The target is a YcaO domain-containing protein from Chromatiaceae.

Target sequence: MTSELLLHFEESLDAETREDLIARLADQLGVSAETHQSEKPHLMFLPTDPERSPPHRVLAAVREQGYHVRIVDL

Starting antibody Fv, with heavy (H:) and light (L:) chains each numbered sequentially: VH: QVQLVQSGAEVKKPGASVKVSCKAFGYTSTDNRVHWVRQAPGQGLEWVGWIRPLNGATKYAQKFQGRVTMTRDTSISTAYMELSRLRSDDTAVYYCARRPPAGGSSALDVWGQGTMVTVSS VL: DIQMTQSPSSVSASVGDRVTIACRASQDIDIILNWYQQRPGKAPQLLIYAASNLQSGVPSRFSGSGSGTDFTLTINSLQPEDFATYYCQQFATYPVTFGGGTKLEIK

Modelled complex:
């Protein structure tokens, strides 16, 4: 079952960077890039899945790209 | 050193099409988008759209949707912008621009020299 | 679409003056604002990215500030080569939009 993580980035991300990052991470983690997008520069929704992309793997993948990120509790 | 070199000036009649080229030198990455920005004489800058050379994906400003087509030929590191059904208010200098290939945080840091397109009877 | 409003549209100043150019976004763009210089007959050149970061090779007399909706470009100790038009540009969301420009004349 696929769900979404809300991530907060210390970096301010422009529209192109957000679009590219979502696509790269979805491909790297083997999940669909179909997730609603935040228009807020510091916030991004990313898909998570218990098997392919649990929250720890999502965070690690984002951090490997050089970003400073945390999960936002809803 | 990264350079973008554009094709030469064009004079066209209303109703015609124009195709401007933008050749990249000094790097080999194809995953950066090539943006197109135009400037009418004495006016400001206007974003037309972009093409991603890696996969040919495009995004166009709504104003140009249906009249602009962006393509690329990765074998010669060249992007193209074609604008159809030209009108006199399409007279402008057309620029291509890219981000630096090193993935810096700069926006459009590398610009072509511009291509003047004049649309007149 | 995010509208970018620059003011003034033109300004005359003398060599050595301090000039401030304003840019306002129609909605919050955080710090995702760039400044470009365009000398007559030339392509634009990036001066400042992310509101306040000086692009490599740009003289330190240029500075940028602001966040949210209100931004400024400041040129301290104006030089003859600073005769140009200056544009702000947002990239927080598509479509990419530019301010209308500020023409700086040195006299």
């Amino acid at each position: 079952m696929t769900s979404e993580l809300l991530l907060h980035f210390e970096e301010s991300l422009d529209a192109e960077t957000r679009e590219d990052l979502i696509a790269r991470l979805a491909d790297q983690l083997g999940v669909s890039a179909e997730t609603h997008q935040s228009e807020k520069p510091h916030l991004m929704f990313l898909p998570t899945d218990p098997e392919r992309s649990p929250p720890h793997r999502v965070l690690a993948a984002v951090r490997e790209q050089g970003y400073h990120v945390r999960i936002v509790d809803l | 050193q990264v350079q973008l070199v554009q094709s030469g000036a064009e004079v066209k009649k209303p109703g015609a099409s124009v195709k401007v080229s933008c050749k990249a030198f000094g790097y080999t990455s194809t995953d950066n988008r090539v943006h197109w920005v135009r400037q009418a004489p004495g006016q400001g800058l206007e974003w037309v759209g972009w093409i991603r050379p890696l996969n040919g994906a495009t995004k166009y400003a709504q104003k140009f949707q249906g009249r602009v087509t962006m393509t690329r030929d990765t074998s010669i590191s060249t992007a193209y912008m074609e604008l159809s059904r030209l009108r006199s208010d399409d007279t402008a200098v057309y620029y291509c621009a890219r981000r630096p290939p090193a993935g810096g945080s700069s926006a459009l840091d590398v610009w072509g020299q511009g291509t003047m397109v004049t649309v007149s009877s | 679409d995010i509208q970018m409003t620059q003011s003034p549209s033109s300004v005359s100043a003398s060599v050595g003056d301090r000039v401030t150019i304003a840019c306002r976004a129609s909605q919050d763009i955080d710090i995702i604002l760039n400044w470009y210089q365009q000398r007559p007959g030339k392509a634009p050149q990036l001066l400042i990215y992310a509101a306040s970061n000086l692009q490599s090779g740009v003289p330190s007399r240029f500075s940028g500030s602001g966040s949210g909706t209100d931004f400024t470009l400041t040129i301290n100790s104006l030089q003859p080569e600073d005769f140009a038009t200056y544009y702000c540009q947002q990239f927080a969301t598509y479509p990419v939009t530019f301010g209308g420009g500020t023409k700086l004349e040195i006299k």

Every structure and binding effect described here is computed rather than measured.

What happens when H:Ser105Thr, H:Ala107Gly and L:Tyr94Trp enter the starting design?

Prediction: The effect is positive, and this candidate becomes the parent for further mutations. In CDR-L3, L:Tyr94 touches only Ala15 (target residues carry no prefix), while the broader tryptophan also covers Glu16 and hydrogen-bonds to Glu19. In CDR-H3, H:Thr105 makes a hydrogen bond to Asp14 that serine lacks, and the H:Gly104 backbone gains one too. Neither residue at H:107 makes steady contact. No single mutation can take the credit.

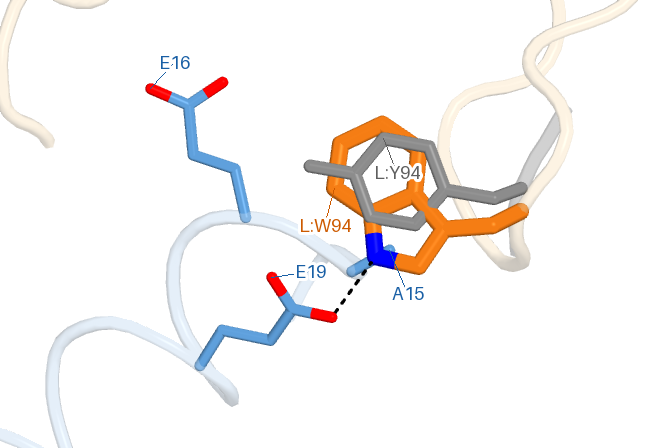
L:Tyr94Trp beside Ala15, Glu16 and Glu19, with the old side chain gray, the new one orange and target residues blue. The close-ups each come from a single predicted structure, whose polar contacts are dashed; the text goes by what most predictions agree on, which may be fewer bonds.

How does H:Gly103Asn fare with L:Trp94Tyr?

Prediction: The pair is harmless but no improvement, so the parent stays. Tyrosine gives up Glu16 and Glu19, while asparagine reaches the Gly66 backbone and rests against Tyr67, which glycine only grazes. The gain may offset the loss.

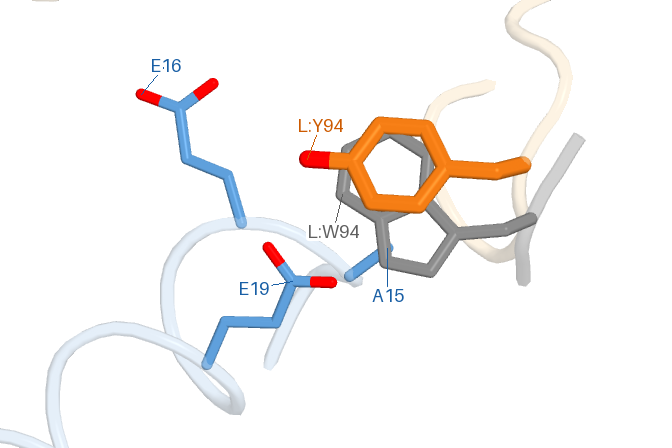
L:Trp94Tyr with Ala15, Glu16 and Glu19.

What about H:Arg99Lys and L:Asp30Asn?

Prediction: They are very damaging. In the parent, H:Arg99 of CDR-H3 forms a salt bridge with Asp14, lies against Glu16 and hydrogen-bonds to Thr17, while L:Asp30 of CDR-L1 bonds to Ser12 and His42. The candidate cannot be placed reliably on the target. Both swaps look conservative, but they may upset precise hydrogen-bond geometry.

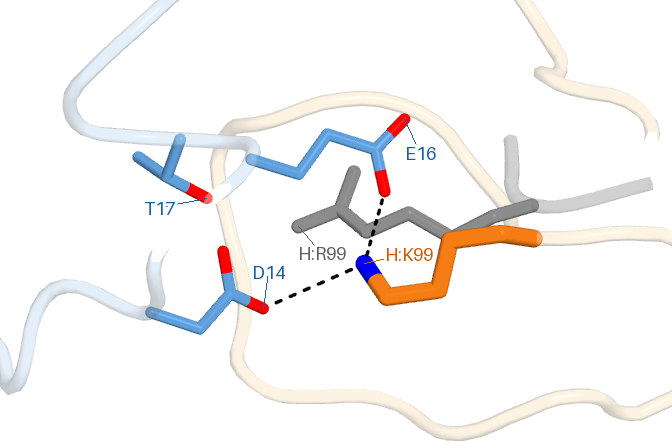
H:Arg99Lys near Asp14, Glu16 and Thr17.

What does H:Arg33Glu do alongside H:Arg99Lys?

Prediction: The effect is strongly negative, and no trustworthy complex emerges. H:Arg33, in CDR-H1, forms salt bridges with Glu16 and Asp20, so a glutamate there would plausibly be repelled. The lysine may contribute as well.

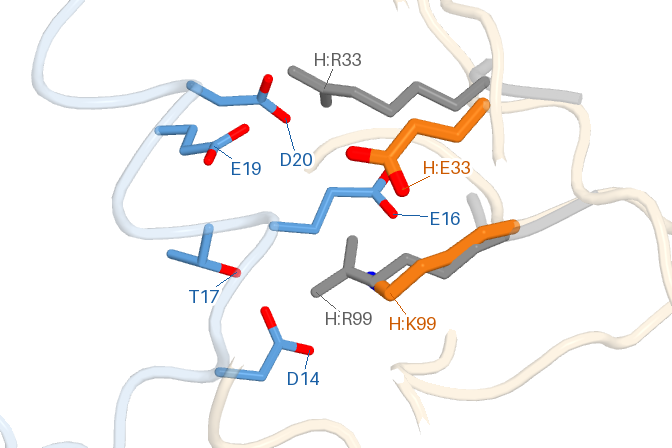
H:Arg33Glu and H:Arg99Lys laid onto the parent's pose, with Asp14, Glu16, Thr17, Glu19 and Asp20.

Where do H:Ser29Asp and L:Trp94Ser lead?

Prediction: This combination is harmful, leaving the binding mode uncertain. H:Ser29 has no stable contact to lose, so suspicion falls on removing the tryptophan ring from Ala15, Glu16 and Glu19. Extra negative charge near an acidic surface could also matter.

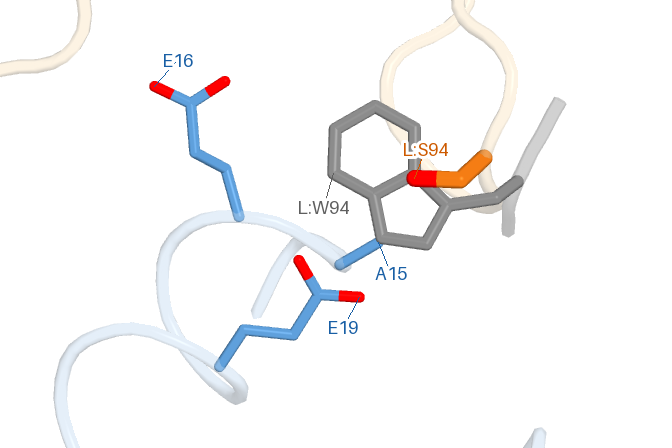
L:Trp94Ser next to Ala15, Glu16 and Glu19.

How does the parent respond to H:Thr105Ile and L:Ala92Asn?

Prediction: The mutations are tolerated, though not kept. Isoleucine cannot make threonine's side-chain hydrogen bond to Asp14 and settles against Ser12 and Leu13 instead. Where L:Ala92 merely brushes Ala15, asparagine bonds to Arg18 and the Glu39 backbone. The contacts change without a net benefit.

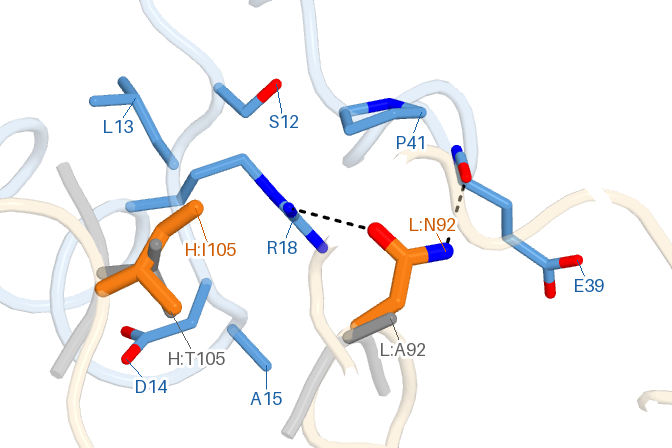
H:Thr105Ile and L:Ala92Asn among Ser12, Leu13, Asp14, Ala15, Arg18 and Glu39.

What follows from L:Phe91Tyr and L:Trp94Asn, both in CDR-L3?

Prediction: The effect is negative. Tyrosine keeps the backbone bond to Ala15 but loses Glu16, and asparagine hardly reaches the surface that tryptophan covers. Although L:Ala92 gains a backbone bond to Ala15, CDR-H3 loses hydrogen bonds to Asp14 and Thr17, suggesting that the two loops depend on each other.

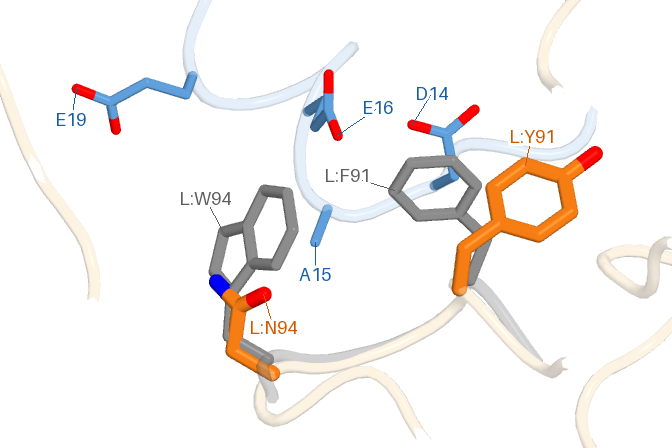
L:Phe91Tyr and L:Trp94Asn with Asp14, Ala15, Glu16 and Glu19.

What if the candidate carries H:Arg33Leu and L:Ala92His?

Prediction: The pair is advantageous and gives a new parent. Leucine stays against Glu16 but forfeits arginine's salt bridges, and H:Lys59 loses its bridge to Glu19. In exchange, histidine meets Glu39 and bonds to its backbone, while H:Trp50 and H:Arg52 of CDR-H2 engage Glu19. Close fit can apparently make up for some charge pairing.

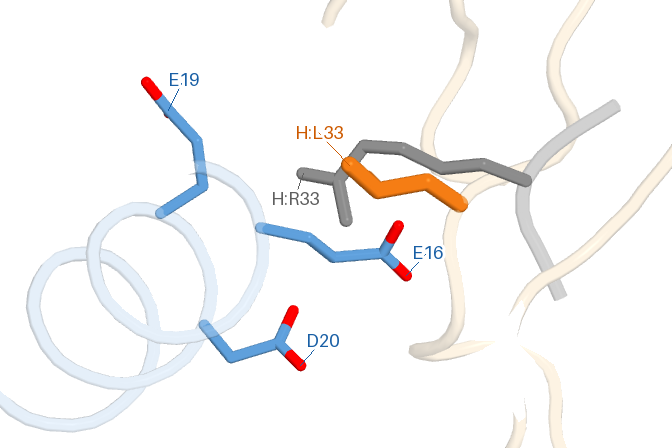
H:Arg33Leu beside Glu16, Glu19 and Asp20.

How do H:Asp31Phe and L:Phe91Ala play out?

Prediction: Together they are helpful, and both pass into the parent. In CDR-H1, aspartate's salt bridge to Arg24 gives way to a ring lying across Asp20, Ala23 and Arg24 on the target's helix. L:Ala91 sheds phenylalanine's contacts with Asp14 and Glu16 but keeps the backbone bond to Ala15, which needs no large side chain. H:Thr105 gains a bond to the Ser12 backbone, perhaps because CDR-H3 has more room.

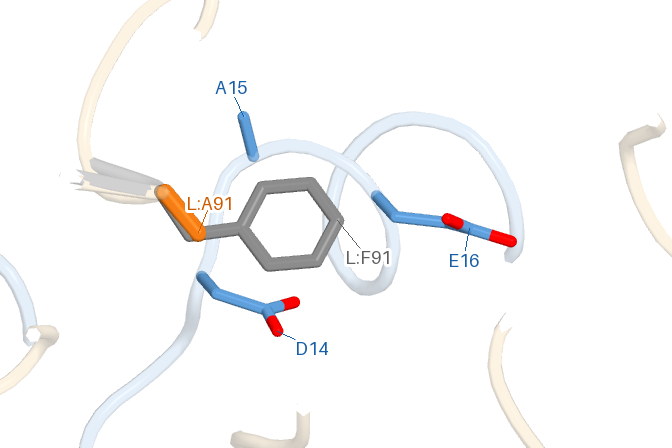
L:Phe91Ala near Asp14, Ala15 and Glu16.

What comes of H:His35Lys, H:Ala102Phe and L:Ile31Tyr?

Prediction: The trio is very harmful, with no dependable placement on the target. It replaces the histidine that hydrogen-bonds to Glu16, an alanine skimming Thr17 and Tyr67, and the isoleucine against Ser12. A lost bond or crowding by the new rings could be responsible.

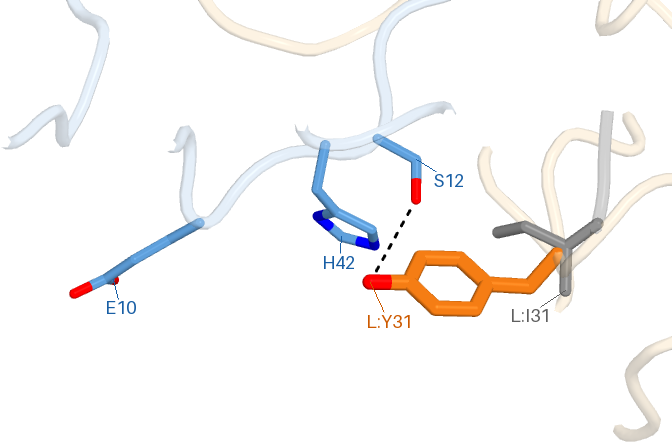
L:Ile31Tyr with Glu10, Ser12 and His42.

And H:Arg52Gln, H:Gly103Ser and L:Trp94Ser?

Prediction: Their effect is strongly negative, and the complex is too uncertain to read. Neutral glutamine cannot reproduce the H:Arg52 salt bridge to Asp20, and serine again removes the ring at L:94. H:Gly103 has little contact to lose, though its flexibility might matter.

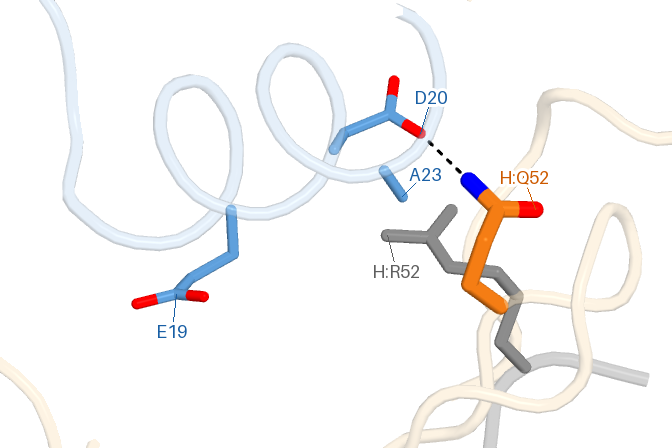
H:Arg52Gln next to Glu19, Asp20 and Ala23.

What is the result of H:Phe31Asp with L:Ala91Tyr?

Prediction: The pair is highly damaging. Aspartate scarcely reaches the helix where phenylalanine lies. Tyrosine adds contact with Asp14, but the antibody shifts and CDR-H3 loses hydrogen bonds to Ser12, Asp14 and Thr17. The earlier L:Tyr91 candidate shows similar losses, hinting that tyrosine here displaces that loop.

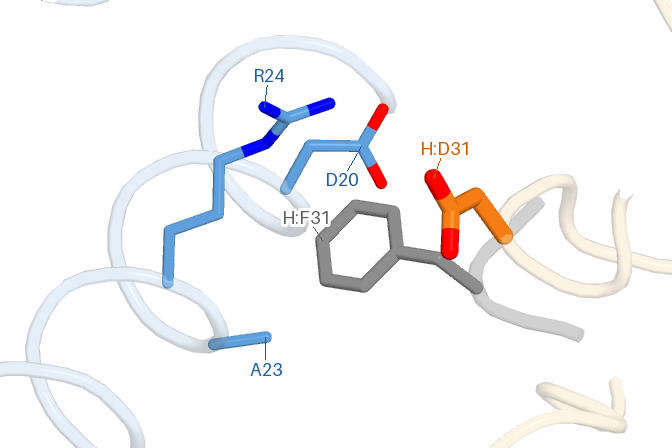
H:Phe31Asp beside Asp20, Ala23 and Arg24.

How does a candidate with H:Leu33Ala and H:His35Asp compare?

Prediction: These mutations are very harmful, and no convincing binding mode appears. Both parent residues touch Glu16. Alanine offers it less surface, and aspartate puts a like charge in place of its hydrogen-bond partner, probably the greater problem.

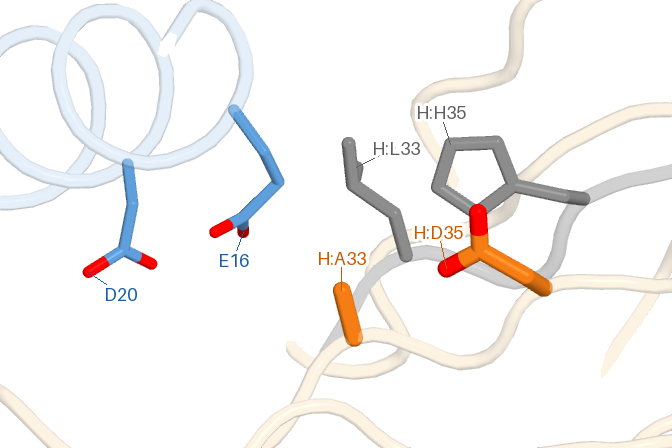
H:Leu33Ala and H:His35Asp near Glu16 and Asp20.

What do H:Trp50Arg, H:Arg99Lys and H:Gly103Trp bring?

Prediction: The effect is strongly negative. H:Arg50 turns tryptophan's contact with Glu19 into salt bridges to Glu16 and Glu19, and H:Trp103 reaches Gln65 and Tyr67. H:Lys99 holds Asp14 and Thr17 but loses Asp20, H:Phe31 leaves Asp20 and Ala23, and H:Arg52 releases the Glu19 backbone. With gains as well as losses, the contacts do not fully explain so large a drop.

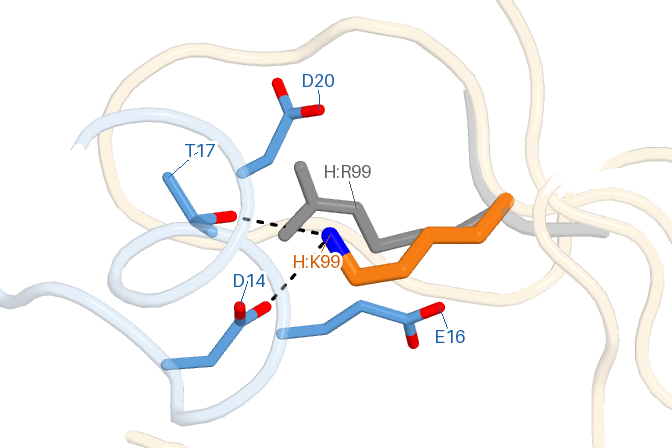
H:Arg99Lys with Asp14, Glu16, Thr17 and Asp20.

What happens with H:Phe31Ile and H:Leu33Gly?

Prediction: The effect is neutral, and the parent is retained. Isoleucine keeps only a glancing contact with Arg24, while glycine replaces leucine's side-chain contact with a backbone bond to Glu16. H:Trp50 also engages Glu16, possibly compensating for links lost by H:Arg52, H:Arg99 and H:Thr105.

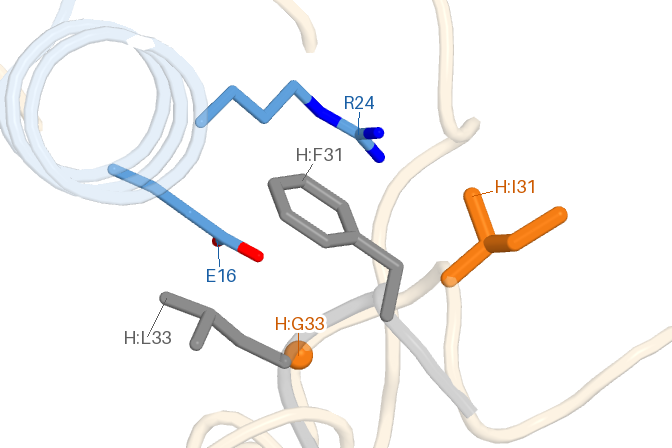
H:Phe31Ile and H:Leu33Gly by Glu16 and Arg24, with the parent laid onto the new pose.

How about H:Gly103Ser with H:Thr105Asp?

Prediction: This CDR-H3 pair is severely damaging and yields no reliable complex. H:Thr105 bonds to the Ser12 backbone and sits against Asp14, where another aspartate would likely be repelled. A role for the serine cannot be excluded.

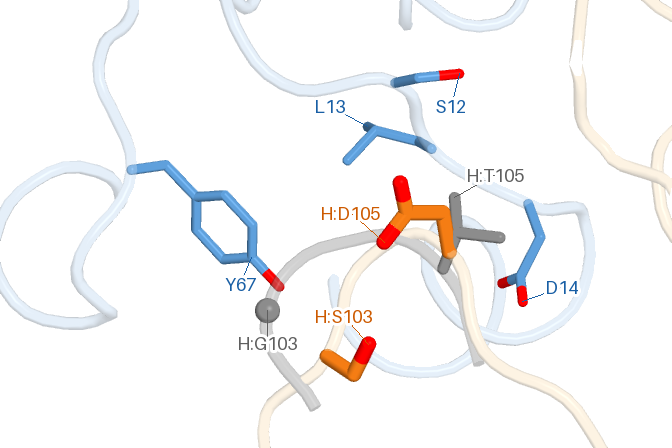
H:Gly103Ser and H:Thr105Asp among Ser12, Leu13, Asp14 and Tyr67.

The best design overall carries H:Asp31Phe, H:Arg33Leu, H:Ser105Thr, H:Ala107Gly, L:Phe91Ala, L:Ala92His and L:Tyr94Trp. It is predicted to be far better than the start, with moderate confidence in its modelled interface.

Final sequence: VH: QVQLVQSGAEVKKPGASVKVSCKAFGYTSTFNLVHWVRQAPGQGLEWVGWIRPLNGATKYAQKFQGRVTMTRDTSISTAYMELSRLRSDDTAVYYCARRPPAGGTSGLDVWGQGTMVTVSS VL: DIQMTQSPSSVSASVGDRVTIACRASQDIDIILNWYQQRPGKAPQLLIYAASNLQSGVPSRFSGSGSGTDFTLTINSLQPEDFATYYCQQAHTWPVTFGGGTKLEIK

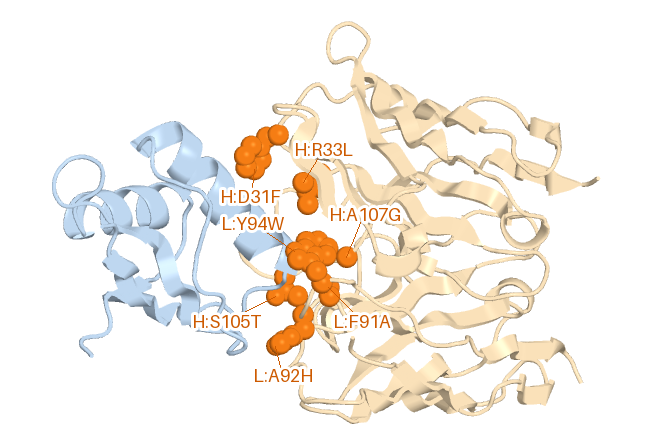
The final complex, with the target pale blue, the binder pale orange and side chains that differ from the start as orange spheres.

For this target, the predictions favor a binder that meets the acidic stretch from Asp14 to Asp20 with well-placed positive charges and hydrogen bonds: arginine at H:99 and H:52, histidine at H:35, and the backbones of H:104 and L:91. Around that core, they favor an aromatic ring at L:94, a hydrophobic side chain at H:31, an uncharged one at H:105, a small one at L:91, and a polar one at L:92 that reaches Glu39. H:33 need not be charged, since leucine and glycine are both accommodated.

They disfavor acidic residues at H:33, H:35 and H:105, lysine at H:99, tyrosine at L:91 and small polar residues at L:94. Every mutation here comes with others, so each of these preferences is an inference from combinations.